Side-chain substitutions in a minibinder against the methyltransferase RsmD

The site on 16S rRNA (guanine(966)-N(2))-methyltransferase RsmD from Eubacteriales posed a problem of mixed chemistry. Aliphatic side chains from a helix lay beside the tyrosines and valines of neighbouring strands, with charged and hydroxyl-bearing residues around them. A binder had to cover the nonpolar surface while accommodating those polar groups. All structures and changes in binding described here were computed, and none was measured.

The target sequence was: MRVITGTAKGTKLIAVKGMHTRPTTDKVKEAIFSILSTRVLVDKVLDLFAGTGALGIEALSRGALSCVFVDNDRNSISVIKTNLEKTKLLNKGTVVQKDVFAYLDACKDKYDLVFMDPPYDKNFIQKSLSMLDINDIINEKGVIVCESSADDIIEDRYHHFQIYREYLYGGTKITVFYAKG

The starting 64-residue minibinder was: SFEEDKEKIENNEEIYRRLEEIFEEFDPKDPDESFDQIHDLLGENGIEVPYLLLFWLIDKFYLQ

Computed backbone of the complex, before any changes:
């Protein structure tokens, strides 16, 4: 996978063994990720279940001021750090080896953009969204981008944010939430 | 607001036509020029372009 645009455009990112694979030619996926490349309007990014860090790195490459990458897996942490070094974005990234739920429970910061691509398990999705809501972690005008199985039912029941739209491609669904004003 | 911005775009034939032209050449693998054009066009008409409006523009003019 290569960084699509920004200061690190074209830099090849290394992978984590067993990471999810997505078709790079999927029109919906490419369009959604291009949106996340909006210049200069995103200050703080949170990449939950970060894997390779590709999503957070793309945001940093395109002008985000900082990104926190959270993953419990030791191999993922090593890969994220290597990718931040390769892209020359290490000074803008904070890499946290921690259980995502423990991180969210203790989190006192707010974010403008949250990525989450948890293991396919409805409890992880529901729990993550609930904790983002209860702890009020999303800034005004903030966006959450959640990847899940196409068959998952994601309810629009949160206090601080609501669903904008679900996008389907292959067996995958991307659900975009935005902050309630 | 998001709803007001959508209405401005849908009811202004010149803005709508310009957006159609921009999205004809849109390449999600190299989107910077297109996004710059969108920000310039909408900014000239008093419309800020947050993430939510970009999702709607992509839905309307590219993904349909």
């Amino acid at each position: 996978m290569r960084v699509i645009t920004g200061t690190a455009k074209g830099t090849k990112l290394i992978a984590v063994k067993g990471m999810h694979t997505r078709p790079t030619t999927d029109k919906v996926k490419e369009a959604i990720f291009s949106i996340l490349s909006t210049r200069v309007l995103v200050d703080k990014v949170l990449d939950l279940f970060a894997g390779t860090g590709a999503l957070g790195i793309e945001a940093l490459s395109r002008g985000a001021l900082s990104c926190v990458f959270v993953d419990n897996d030791r191999n993922s942490i090593s890969v994220i750090k290597t990718n931040l070094e390769k892209t020359k974005l290490l000074n803008k990234g904070t890499v946290v080896q921690k259980d995502v739920f423990a991180y969210l429970d203790a989190c006192k910061d707010k974010y403008d953009l949250v990525f989450m691509d948890p293991p396919y398990d409805k409890n992880f999705i529901q729990k993550s969204l609930s904790m983002l809501d209860i702890n009020d972690i999303i800034n005004e005008k903030g966006v959450i981008v959640c990847e899940s199985s196409a068959d998952d039912i994601i309810e629009d029941r949160y206090h601080h944010f609501q669903i904008y739209r679900e996008y389907l491609y292959g067996g995958t669904k991307i659900t975009v939430f935005y902050a309630k004003g | 607001s998001f709803e007001e911005d959508k209405e401005k775009i849908e009811n202004n034939e010149e803005i709508y036509r310009r957006l159609e032209e921009i999205f004809e050449e849109f390449d999600p693998k190299d989107p910077d020029e297109s996004f710059d054009q969108i920000h310039d066009l909408l900014g000239e008409n008093g419309i800020e372009v947050p993430y939510l409006l970009l999702f709607w523009l992509i839905d309307k003019f590219y993904l349909q």

The binder met the target mainly through its third and fourth helices. A script chose the substitutions, and each mutant was built on, and compared with, the running best.

F35V was likely neutral for binding the target, relative to the starting design, and was not kept. In the binder's third helix, Phe35 had rested against target Ser34 and Ile35. The smaller valine could not be placed with confidence, so the result was weak evidence that the ring was dispensable.

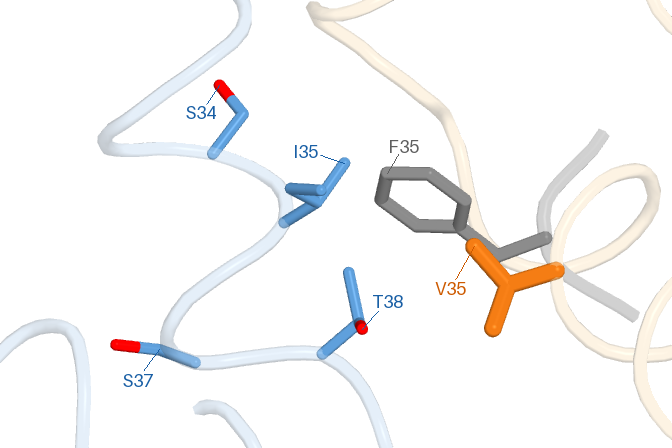
F35V is shown near target Ser34, Ile35, Ser37 and Thr38, with the old side chain gray, the new one orange and target residues blue. In every panel, a dashed line is a polar contact in that particular model; the discussion ignores those that don't recur across predictions.

Predicted binding rose with L52I, which became the running best. Both isomers lay against target Tyr164 and Tyr178 from the fourth helix. Elsewhere, binder Phe2 reached Tyr178, His39 met target Val40, and Glu48 formed a salt bridge with target Lys141. Moving the branch nearer the backbone may have seated the helix better against the strands.

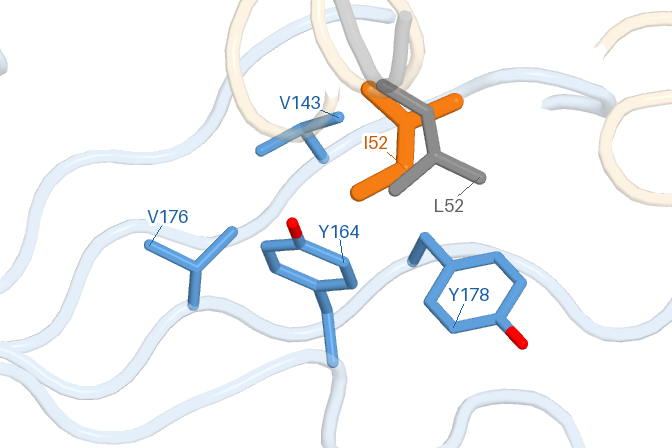
L52I is shown with target Val143, Tyr164, Val176 and Tyr178.

Variant Y62R showed a computed loss in affinity and was discarded. Tyr62, near the end of the fourth helix, had leaned on target Lys27 and Ala31. Arginine would bring a positive charge close to that lysine, but the mutant's pose was too uncertain to establish a cause.

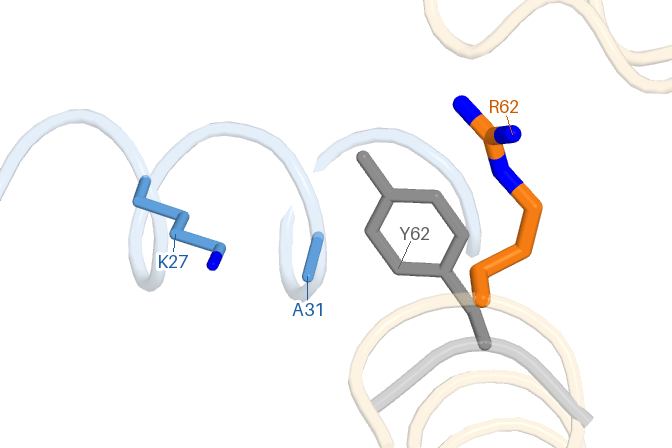
Y62R is shown with target Lys27 and Ala31.

In the Y51F variant, the modelled interaction was strengthened, and the substitution was carried forward. From the fourth helix, Tyr51 had contacted target Ile35, Leu36, Thr38, Val42, Leu113 and Val143. Phenylalanine kept Ile35, Val42 and Val143 and added Ile32, while binder Phe55 reached target Ala31. Although some contacts elsewhere lapsed, this largely aliphatic pocket probably preferred a ring with no hydroxyl to strip of water.

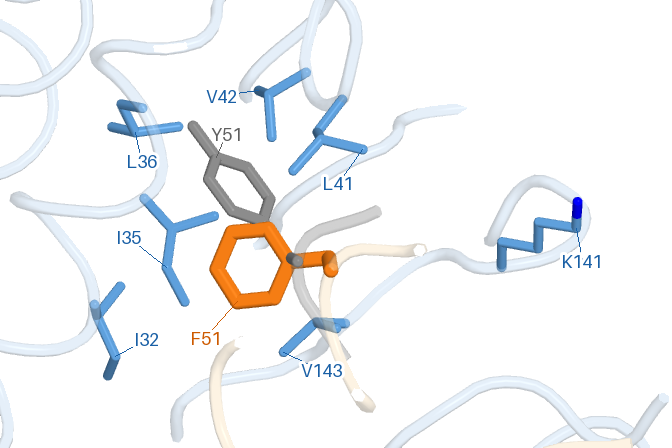
Y51F is shown with target Ile32, Ile35, Leu36, Leu41, Val42, Lys141 and Val143.

Predicted binding by the I58M variant trailed that of the running best. Ile58, in the fourth helix, had touched target Ile35. Methionine also reached Ala31, and binder Phe51 gained target Leu36, so the contacts did not explain the decline. Ordering a more flexible chain may have carried a cost, and isoleucine was retained.

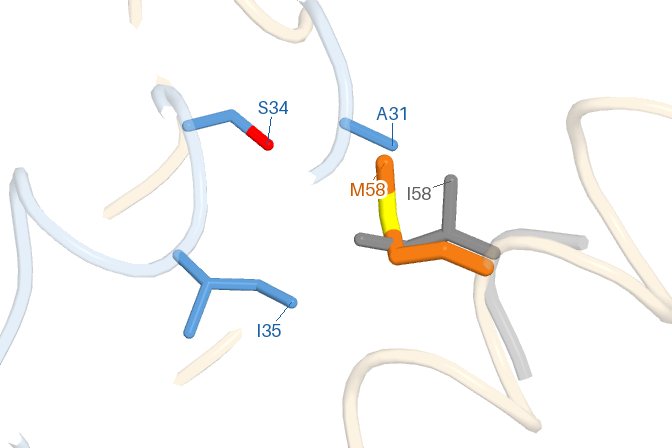
I58M is shown with target Ala31, Ser34 and Ile35.

Grafting E48Y, I52M and L63Y together onto the running best greatly loosened its predicted grip. Binder loop position 48 only grazed target Lys141 before and after, and Met52 kept Tyr164 and Tyr178 as partners. Tyr63, at the end of the fourth helix, remained against target Lys27 and added a hydrogen bond to Glu30. Nothing in these contacts accounted for the loss or singled out a substitution, and all were dropped.

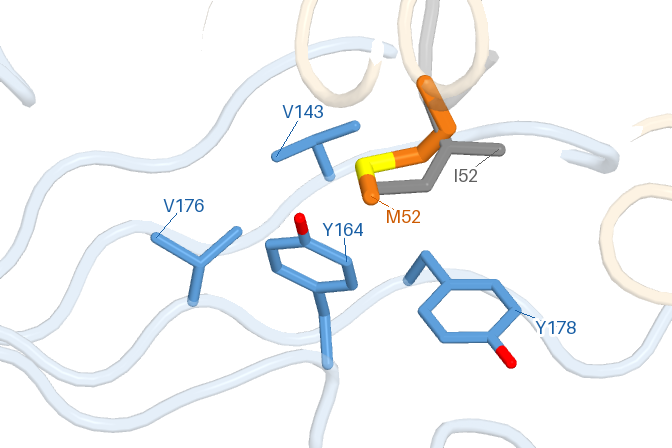
I52M is shown with target Val143, Tyr164, Val176 and Tyr178.

F26R was likely to be strongly detrimental to binding and was rejected. Phe26, in a binder loop, had only brushed target Ser34, and arginine found no lasting partner. Despite new contacts elsewhere, binder Pro28 lost target Glu30, and Pro31 and Phe35 both lost Ser34. The ring may have served mainly to hold the loop and third helix in position.

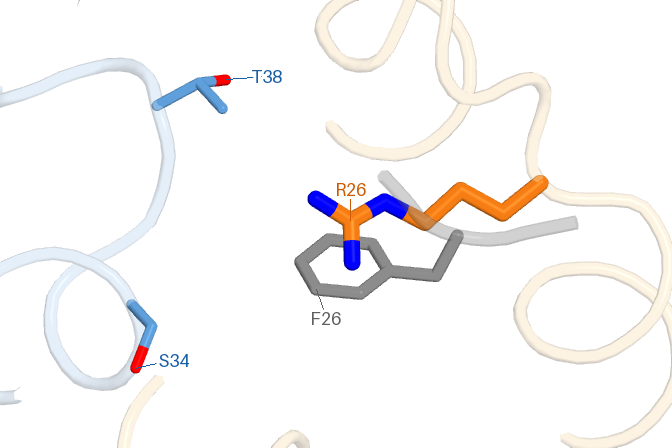
F26R is shown with target Ser34 and Thr38.

Given H39F, computed binding rose, and this mutant became the running best. His39, in the third helix, had by then no persistent contact with the target, whereas phenylalanine settled against target Thr38. The larger, less polar ring plausibly covered the threonine methyl group and extended the nonpolar interface.

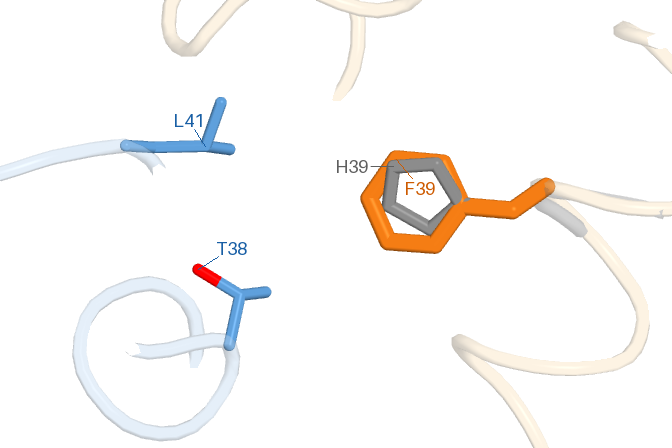
H39F is shown with target Thr38 and Leu41.

Variant L54K showed a large predicted loss in affinity and was set aside. Leu54, in the fourth helix, had lain against target Ile35. Lysine kept that contact and hydrogen-bonded to the Ile35 backbone and to Ser37. Among other shifts, binder Phe35 and Phe39 lost target Thr38, and Lys29 lost target Ile4. The new bonds apparently did not repay the cost of putting a charge among nonpolar side chains.

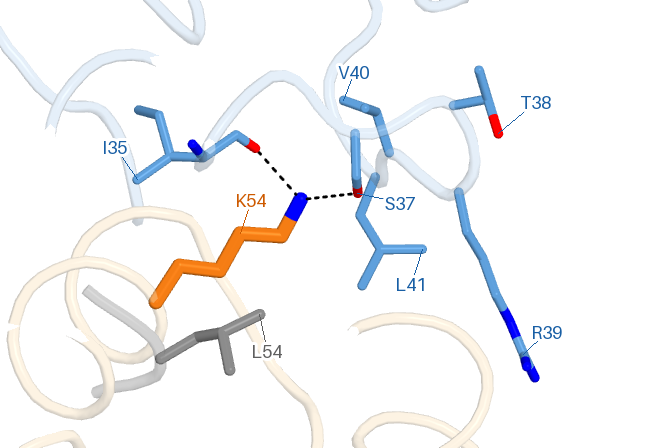
L54K is shown with target Ile35, Ser37, Thr38, Arg39, Val40 and Leu41.

In the variant combining K29Y, L54V and D59N, the modelled interaction was greatly weakened, and none was kept. Binder Lys29 had touched target Ile4 from a loop, and Leu54 had touched Ile35. Asp59, in the fourth helix, had hydrogen-bonded to target Tyr164 and Tyr167 and formed a salt bridge with Arg165. Neutral asparagine could not sustain that bridge, but with no reliable pose and simultaneous changes, the cause remained open.

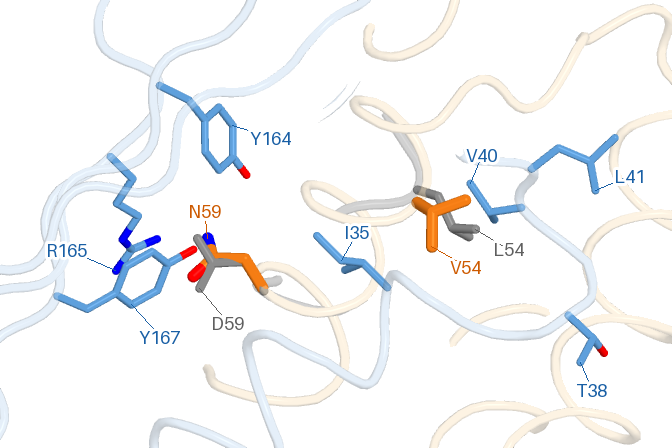
D59N and L54V are shown with target Ile35, Thr38, Val40, Leu41, Tyr164, Arg165 and Tyr167.

Predicted binding by the I15L variant resembled that of the running best, which stayed in place. Neither side chain at this position in the second helix engaged the target steadily, consistent with little effect from an exchange of isomers.

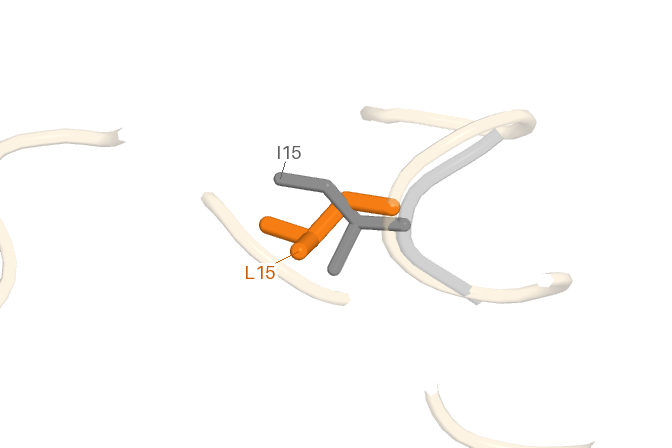
I15L is shown, with no target residue near enough to be drawn.

Grafting I15L, K29L and W56F onto the running best improved its predicted grip, and all were carried forward. Leu15 again stayed clear of the target. Where Lys29 had rested on target Ile4, leucine made only glancing contact with Ile4, Thr5, Glu30 and Arg62. Phe56, in the fourth helix, met target Tyr164 as tryptophan had, and binder Glu3 gained a hydrogen bond to Tyr178. Because I15L alone had been neutral, the benefit probably involved K29L, W56F or both, but their effects were not separated.

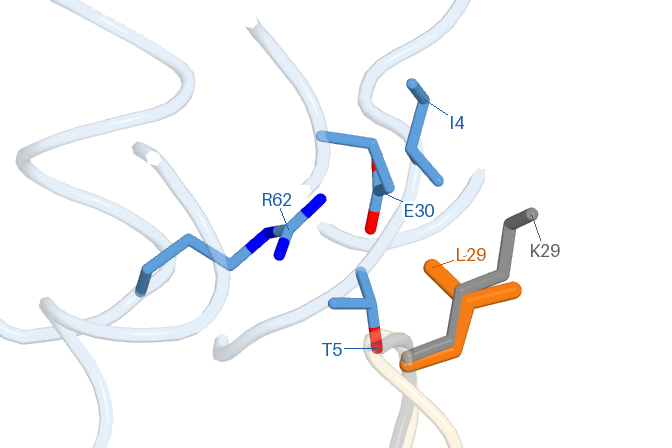
K29L is shown with target Ile4, Thr5, Glu30 and Arg62.

E3K was likely neutral for binding and was not adopted. In the first helix, lysine gave up the hydrogen bond from Glu3 to target Tyr178 and merely skimmed Gln162 and Tyr178. Binder Glu48 and Pro50 also parted from target Lys141. These polar and loop contacts therefore seemed to contribute little.

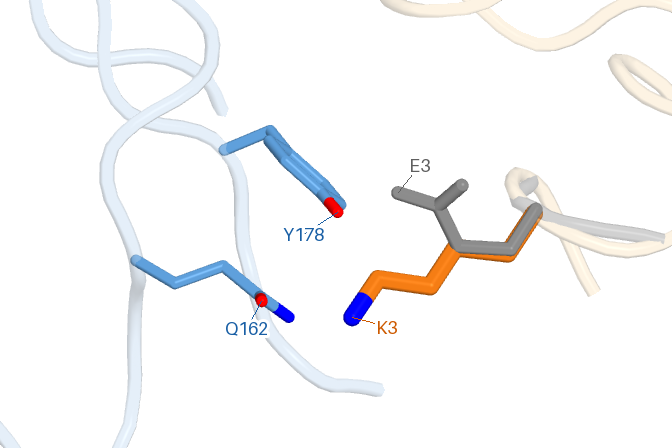
E3K is shown with target Gln162 and Tyr178.

With E3T, L29I and P50S together, computed binding stayed level, leaving the running best unchanged. Thr3 lost the bond to target Tyr178, and loop residue Ser50 traded proline's contact with Lys141 for a faint one with Leu41. Ile29 settled against target Thr5, and binder Phe39 reached Val40. The changes may have been individually small or may have offset one another.

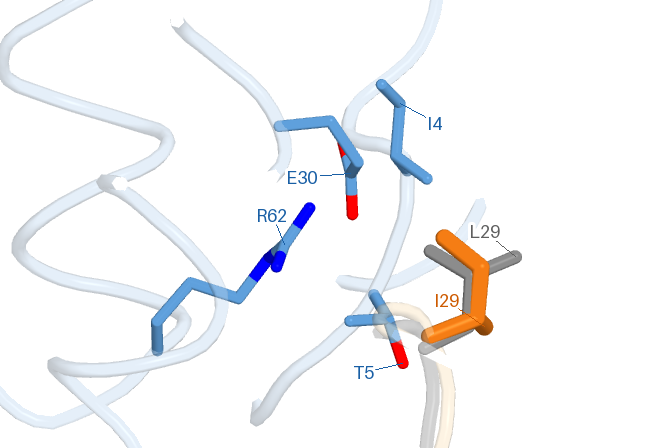
L29I is shown with target Ile4, Thr5, Glu30 and Arg62.

The variant carrying P31A, D32E and I58F showed a large computed loss in affinity and was discarded. In the third helix, Ala31 lost proline's contact with target Ser34, and Glu32 lost aspartate's hydrogen bond to Ser37. Binder Phe58 kept target Ala31 and Ile35 and added Ser34. Either loosening of the third helix or crowding by the ring was plausible, and the mutant could not distinguish them.

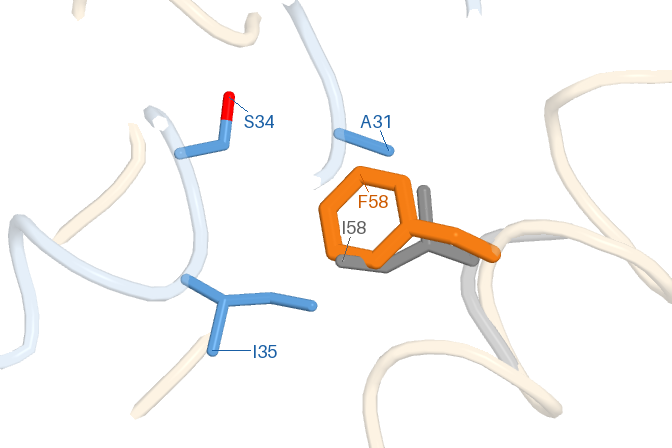
I58F is shown with target Ala31, Ser34 and Ile35.

In the F2Y variant, the predicted interaction was greatly weakened, so phenylalanine stayed. Both rings lay against target Tyr164 and Tyr178 from the first helix, and the contacts offered no explanation. The added hydroxyl may have been crowded or buried without a partner.

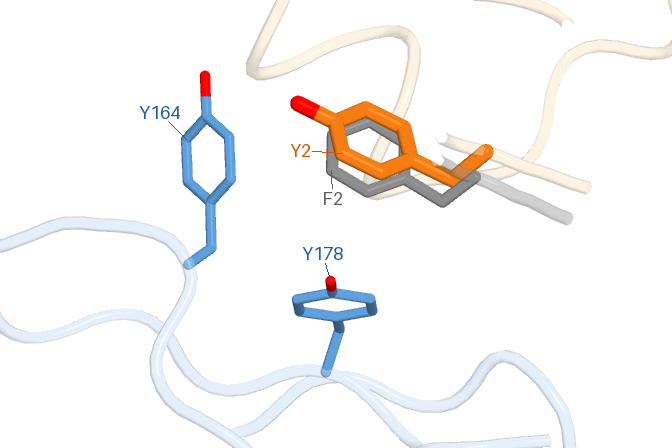
F2Y is shown with target Tyr164 and Tyr178.

Modelled binding by the I52V variant fell far behind that of the running best, and isoleucine was retained. Valine still met target Tyr164 and Tyr178, but binder Phe51 lost target Ile32, and the hydrogen bonds from binder Glu3 and Asp32 to Tyr178 and Ser37 lapsed. New contacts, including a salt bridge from Asp32 to target Arg62, did not compensate. Since leucine had also fared worse, the position seemed to need both the branching and the length of isoleucine.

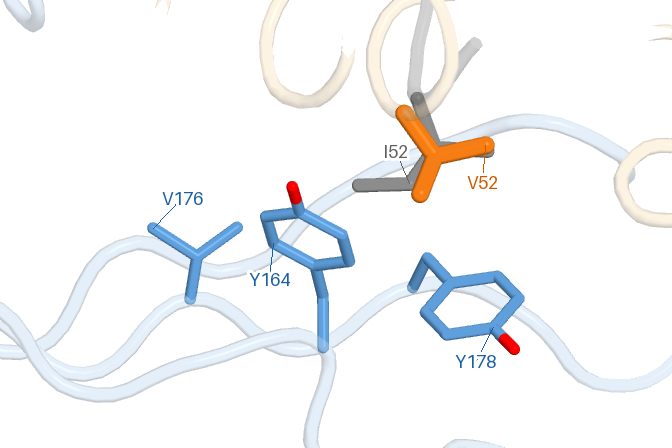
I52V is shown with target Tyr164, Val176 and Tyr178.

Grafting D32N onto the running best left its predicted grip essentially unchanged, and aspartate was kept. Asparagine preserved the hydrogen bond to target Ser37 and also nestled against that residue. This third-helix position evidently did not require a negative charge.

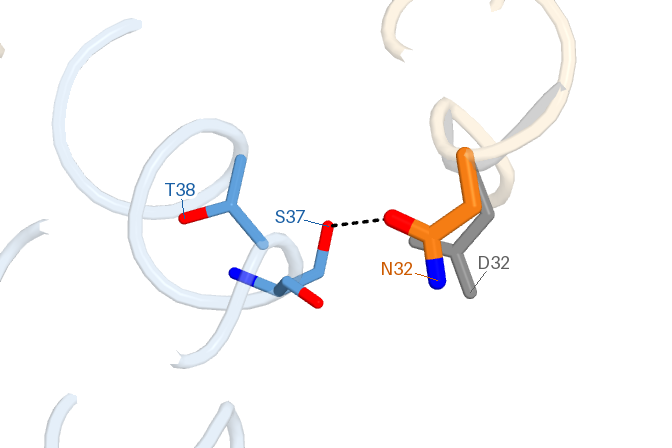
D32N is shown with target Ser37 and Thr38.

The best design overall carried I15L, K29L, H39F, Y51F, L52I and W56F. It was predicted to bind far better than the start, and its interface was modelled with confidence.

Its sequence was: SFEEDKEKIENNEELYRRLEEIFEEFDPLDPDESFDQIFDLLGENGIEVPFILLFFLIDKFYLQ

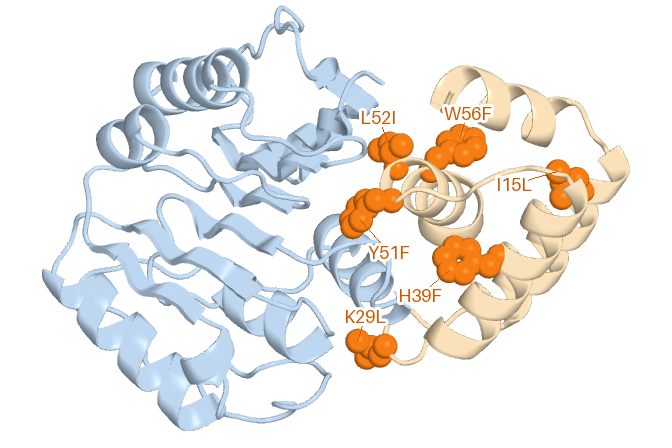
The final complex is shown with the target pale blue, the binder pale orange and side chains that differ from the start as orange spheres.

The predictions favored a closely fitted nonpolar face centred on the binder's fourth helix. Phe51 occupied the pocket of target Ile32, Ile35, Val42 and Val143, while Leu54 and Ile58 covered Ile35. Phe55, never varied, spanned the target helix and strands. Against target Tyr164 and Tyr178, the preferred residues were isoleucine at binder position 52 and phenylalanine at position 2, with Phe56 alongside, and phenylalanine at 39 suited target Thr38. Binder Asp59 tied together target Tyr164, Arg165 and Tyr167, although it was never tested alone. Position 32 accepted either aspartate or asparagine, and positions 3 and 15 tolerated the changes tried.

The predictions disfavored ring hydroxyls at binder positions 2 and 51, positive charges at 26, 54 and 62, valine at 52 and methionine at 58. Additional contacts alone were a poor guide, and the modelled site appeared to reward precisely shaped nonpolar side chains more than extra hydrogen bonds.